Scientist: The target is ComK, a competence protein from Bacillaceae, and the design is a 68-residue minibinder.

The target sequence, possibly a single domain, is MLTRYFINNETYAFHSNFDSCGDENSKVIEKERKIKVRKSPLKIVQDSYKHIGSDYNGAVRGARAILNRRNHIPVVYSGPAEIVLIQFPTTDHLGKIWIVNKYIDDVKPMEEDSTLIQMVNGHTIEIGLRFQLVHDRRMEATFLQTIALQRHSIIL

The binder starts as SVDKELQQIEGILELMLRLREKSRDNRNAYRDYYEQFEELAAQATPADRARVERIRQYLDELAEFFAQ

Predicted structure:
């Protein structure tokens, strides 16, 4: 189980994984492997922003300036790398699932107001929200991904 | 696939229409989606016809909004 992990181009998703003591760790899904990390999903996100010299709360404010929502809003991690993060609840609503938008292949409704996300590598993740909410967040994230890339291209 | 990419463009344009005044800063995104749509529409099948027409309507509405 790793004690350090930063979001990178191999990172597809990561989610809450509670140990026998009730402590929140993470399971990370990468392109080629799955990794256990001794940090909560939110801690991974916060530490990743610091690692690139940025700030998670600043990214939230940036997303709010573009979108009409305030809570559980997608955030840009890196415009040039096209890494936009979306957060979702687990099906039991006890934990969080974070997904890198560009690696989503498809989104399909499931029974009981849940949604299945299919990643580009074939891995599937079940989300504790109904389809329309997941779809709307995906569209917000895709829009942010476009905006963030274009604005960096203008500066160059 | 073409049909999934058209579905994404449709959803994003619906979002841009809901954003209204915030969309004014995003003309470059509009142009990008317009260009992507034109390429995809050339490859669309008859099964995609209704979605293609909805997207054209959304693009027209956004164009009118930007012209104001």

What is the site like?

Colleague: It is mostly helical, centered on target residues H135 to R151, with I66, L67, loop residue N68 and strand residues D105 and D106 also contributing. All structures and binding changes here are computational predictions, not observations.

Scientist: In the binder's first helix, L19 packs against target L67 and F143. What does L19K do?

Colleague: It is predicted to impair binding severely. No reliable pose emerges, probably because a charge suits this hydrophobic patch poorly.

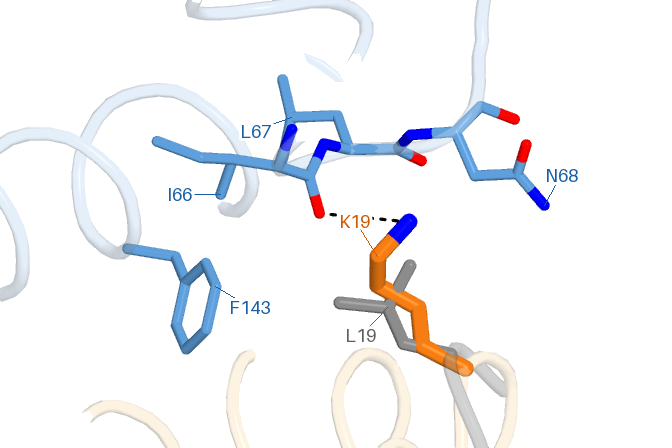
L19K near target I66, L67, N68 and F143, with the old side chain gray, the new one orange and target residues blue. Throughout, dashed lines are the polar contacts of just the one model drawn; the text counts only contacts that most of the models share.

Scientist: Q8, in the same helix, rests on target M139. What about Q8A?

Colleague: The edit is computed to be neutral. Alanine only grazes M139, while binder K4 gains a salt bridge to target D105. The glutamine seems dispensable.

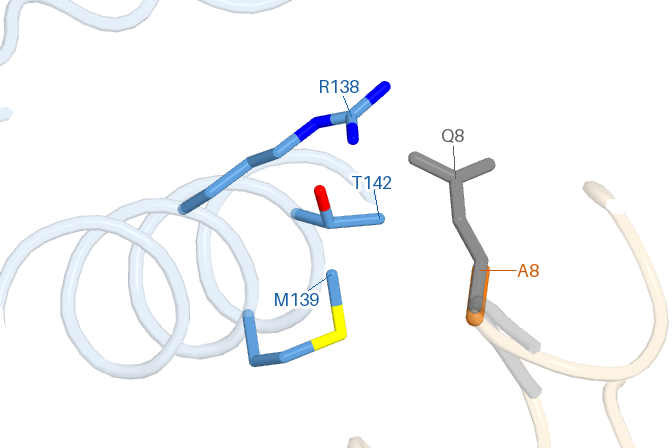
Q8A beside target R138, M139 and T142.

Scientist: A29, in the second helix, hydrogen-bonds through its backbone to target Q150. And A29G?

Colleague: That is computed to be strongly unfavorable. Glycine holds no lasting contact, binder N28 loses its backbone bond to Q150, and binder Y33 leaves target T146. Glycine's flexibility may loosen the helix.

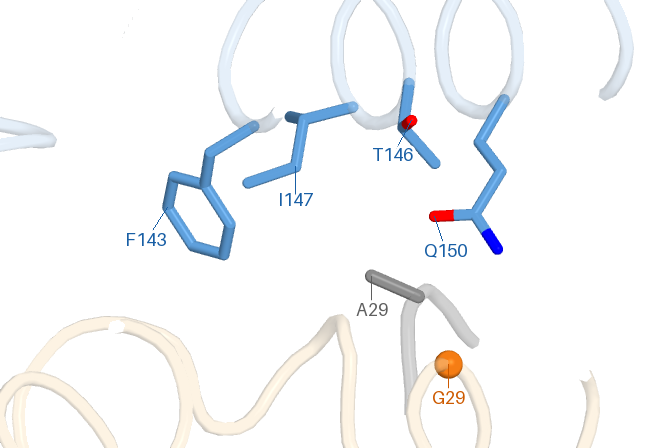
A29G with target F143, T146, I147 and Q150.

Scientist: R24, also in the second helix, has no persistent target contact. How does R24E fare?

Colleague: It is predicted to improve binding, and this variant becomes the running best. Glutamate makes no persistent contact either, so contacts don't explain the gain. An acid near the helix's start might stabilize it.

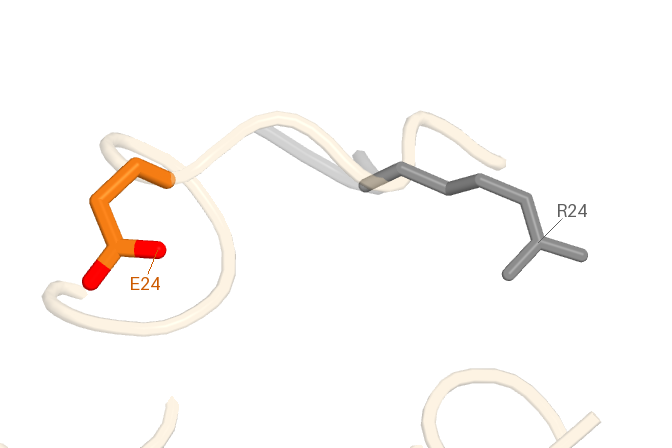
R24E, with the old binder overlaid on the new pose and no target residue near enough to draw.

Scientist: Further along, Y33 packs against target T146 and hydrogen-bonds to it. What happens with Y33H?

Colleague: Binding is predicted to be greatly impaired relative to the running best. Histidine keeps no stable contact, perhaps because its smaller ring cannot reproduce tyrosine's reach and packing.

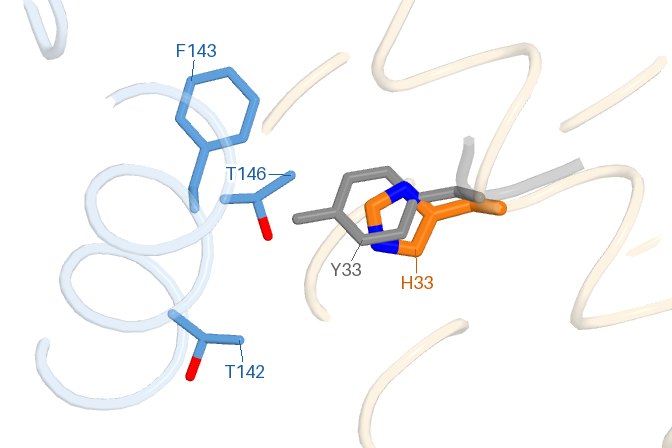
Y33H near target T142, F143 and T146.

Scientist: How about L19I, at the leucine touching target L67 and F143?

Colleague: Predicted binding is essentially unchanged, so leucine stays. Isoleucine meets the same partners, suggesting that a similarly sized hydrophobic side chain serves equally well.

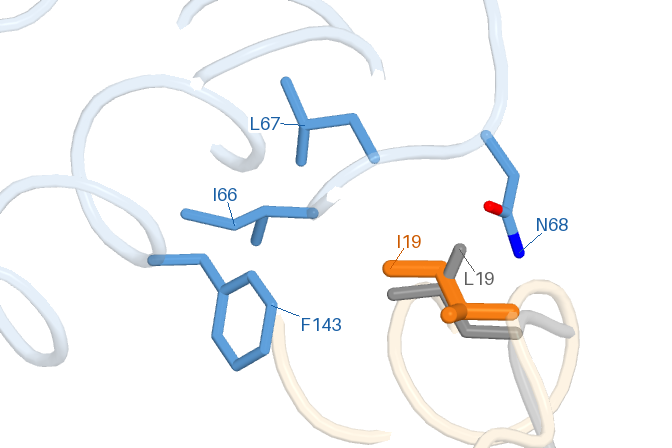
L19I with target I66, L67, N68 and F143.

Scientist: And L19W, against that same pair?

Colleague: It is computed to be unfavorable. Tryptophan still touches both, but binder I12 and L15 lose F143. Elsewhere, binder L15 gains target M139, A29 gains F143, and R18 forms a salt bridge with target D136. The bulky ring probably shifts the packing, and the new contacts don't compensate.

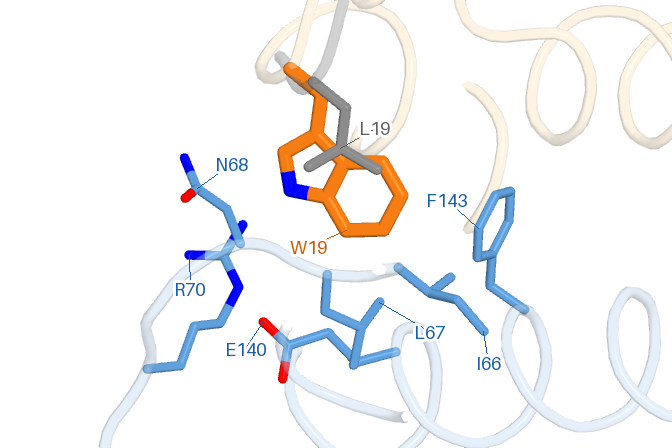
L19W among target I66, L67, N68, R70, E140 and F143.

Scientist: In the running best, second-helix D25 lies against target I147 and forms a salt bridge with R151. What does D25N do?

Colleague: The edit is predicted to impair binding. Asparagine retains I147 but loses the salt bridge. Since the shapes are similar, the missing charge is the likely cause.

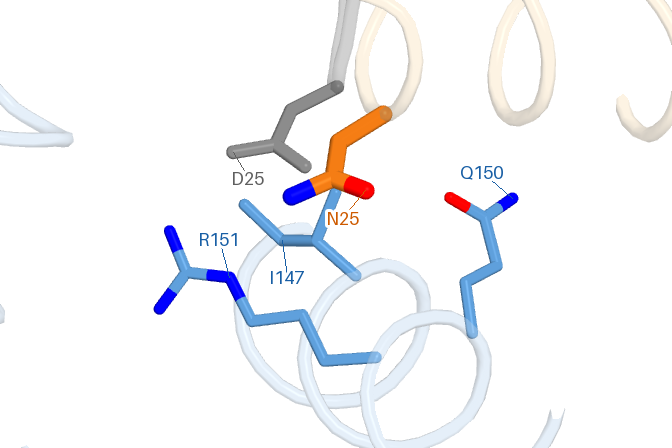
D25N beside target I147, Q150 and R151.

Scientist: What about Q8W, replacing the glutamine that starts out on target M139?

Colleague: It is computed to be highly unfavorable, although tryptophan packs against both R138 and M139. The contacts don't explain this, but the rigid ring may be hard to accommodate.

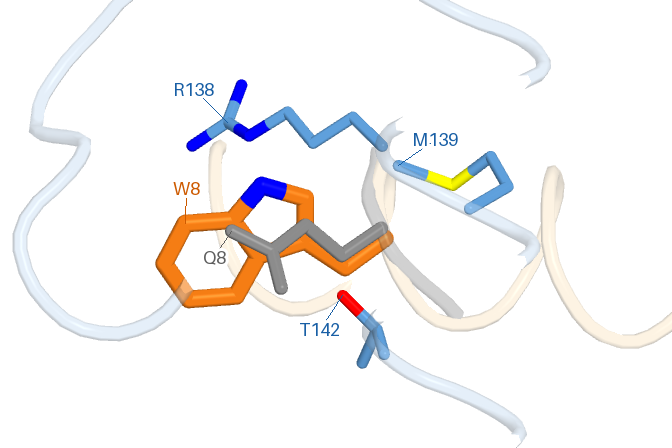
Q8W with target R138, M139 and T142.

Scientist: D25P changes the aspartate that meets target I147 and R151. How does it compare?

Colleague: Predicted binding is heavily impaired. Proline also keeps I147 and loses the salt bridge. It fares worse than asparagine, possibly because it constrains the backbone too.

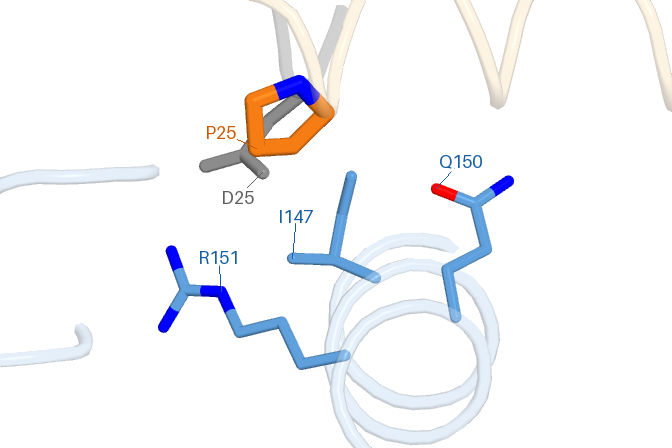
D25P near target I147, Q150 and R151.

Scientist: I12, in the first helix, nestles against target M139, T142 and F143. And I12V?

Colleague: This one is computed to be favorable, and it joins R24E in the running best. Valine keeps the same partners, so the reason isn't evident from contacts. A slightly smaller side chain may fit more comfortably.

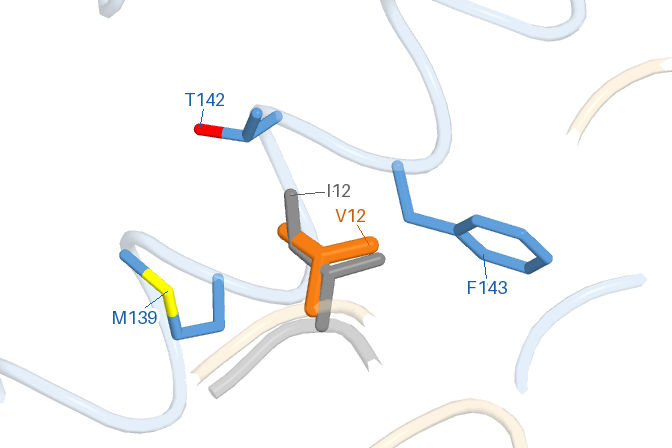
I12V against target M139, T142 and F143.

Scientist: What does Y33R do to the tyrosine's packing and hydrogen bond with target T146?

Colleague: It is predicted to impair binding sharply, leaving no trustworthy pose. Together with histidine, this suggests that hydrogen-bonding ability alone cannot replace tyrosine's shape.

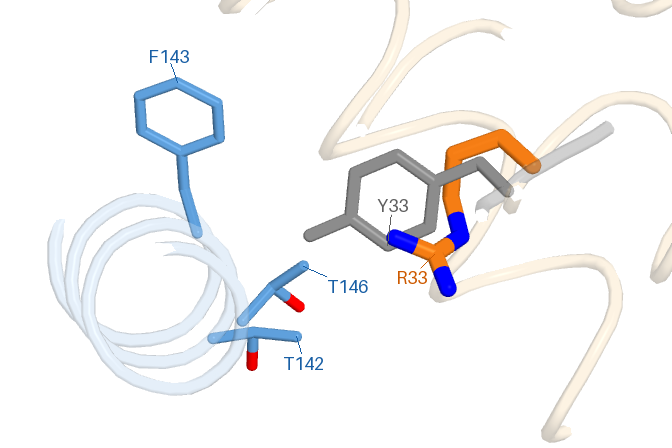
Y33R beside target T142, F143 and T146.

Scientist: K4, early in the first helix, now has a salt bridge to target D105 and leans on D106. What about K4E?

Colleague: The charge reversal is computed to be very unfavorable. The binder cannot be placed with confidence, plausibly because glutamate repels the aspartates that lysine attracts.

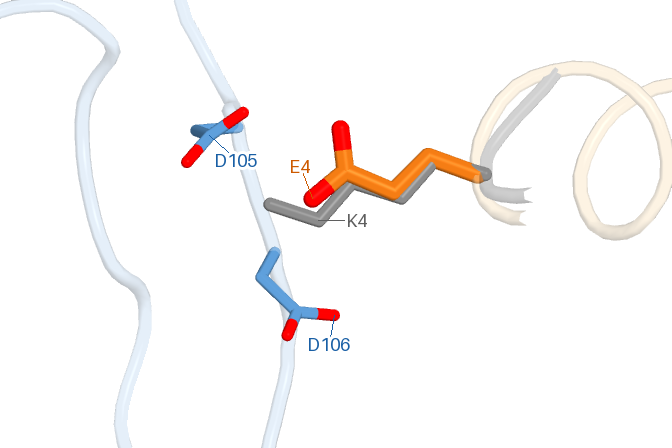
K4E near target D105 and D106, with the variant overlaid on the earlier design's pose.

Scientist: Q8 currently rests against target R138. How does Q8M fare?

Colleague: It makes little difference to predicted binding and isn't kept. Methionine touches R138, M139 and T142, apparently fitting where tryptophan struggles, but the extra contact brings no evident benefit.

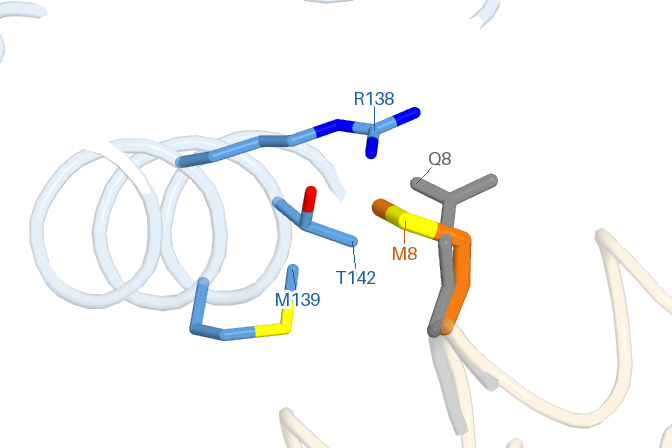
Q8M with target R138, M139 and T142.

Scientist: D32, in the second helix, only brushes target T146 and Q150. What happens with D32T?

Colleague: Binding is predicted to improve, and the edit enters the running best. Threonine packs against T146 and hydrogen-bonds to Q150. Binder A29 gains target F143, while binder N28 loses its backbone bond to Q150. Threonine's pairing of methyl and hydroxyl probably suits this partly polar surface.

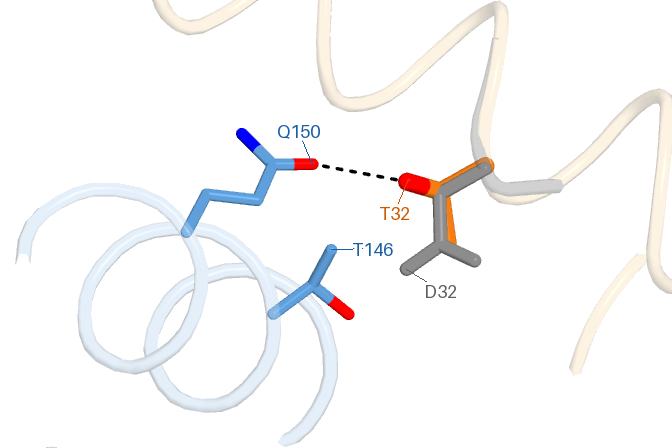
D32T beside target T146 and Q150.

Scientist: Q57, in the third helix, has no regular contact with the target. And Q57R?

Colleague: It is computed to be neutral, so glutamine remains. Arginine doesn't engage the target either, which likely explains the indifference.

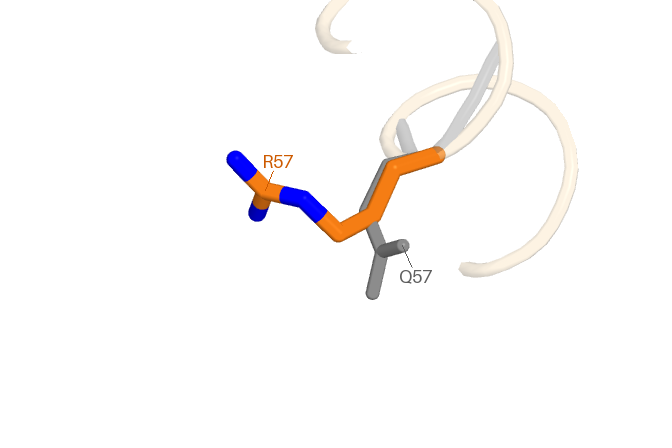
Q57R, with no target residue close enough to draw.

Scientist: A29 now touches target F143 and keeps its backbone bond to Q150. What does A29V do?

Colleague: That edit is computed to be unfavorable. Valine packs against F143 and T146, but the Q150 bond disappears. Binder Y33 stops packing on T146, and binder E21 loses a hydrogen bond to target N68. Alanine may be the best fit of those tried, steadying the helix better than glycine without valine's crowding.

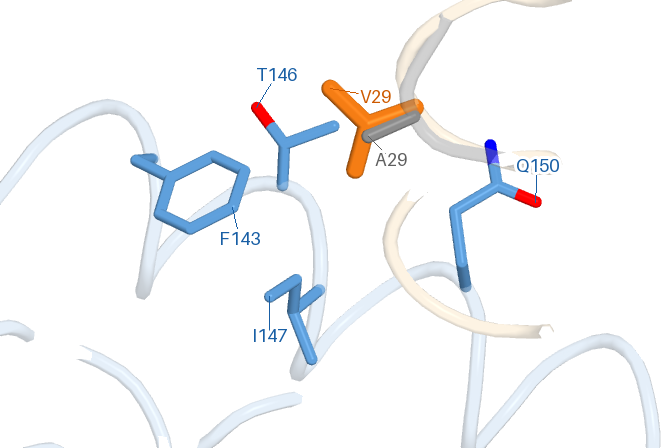
A29V among target F143, T146, I147 and Q150.

Scientist: Which design comes out best overall?

Colleague: The I12V/R24E/D32T variant, which is predicted to improve binding greatly over the start and has a confidently modelled interface.

Its sequence is SVDKELQQIEGVLELMLRLREKSEDNRNAYRTYYEQFEELAAQATPADRARVERIRQYLDELAEFFAQ

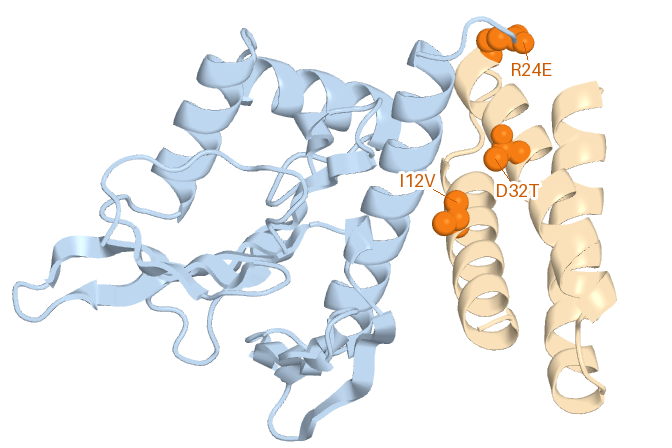
The final complex, with the target pale blue, the binder pale orange and the side chains that differ from the start as orange spheres.

Scientist: So what does this target want from a binder?

Colleague: The predictions favor a hydrophobic face around target F143, supplied by binder V12, L15, M16, L19 and A29. Fit seems to matter more than bulk, with valine at 12, leucine or isoleucine at 19, and alanine at 29. L15 and M16 are untested.

Around that face, they favor binder K4 opposite target D105 and D106, and binder D25 opposite target R151. Binder T32 and Y33 supply packing and hydrogen bonds at target T146 and Q150. Glutamate is preferred to arginine at binder position 24, for uncertain reasons.

On the binder, the predictions argue against an acid at 4, tryptophan at 8 or 19, lysine at 19, removing the charge at 25, glycine or valine at 29, and histidine or arginine at 33.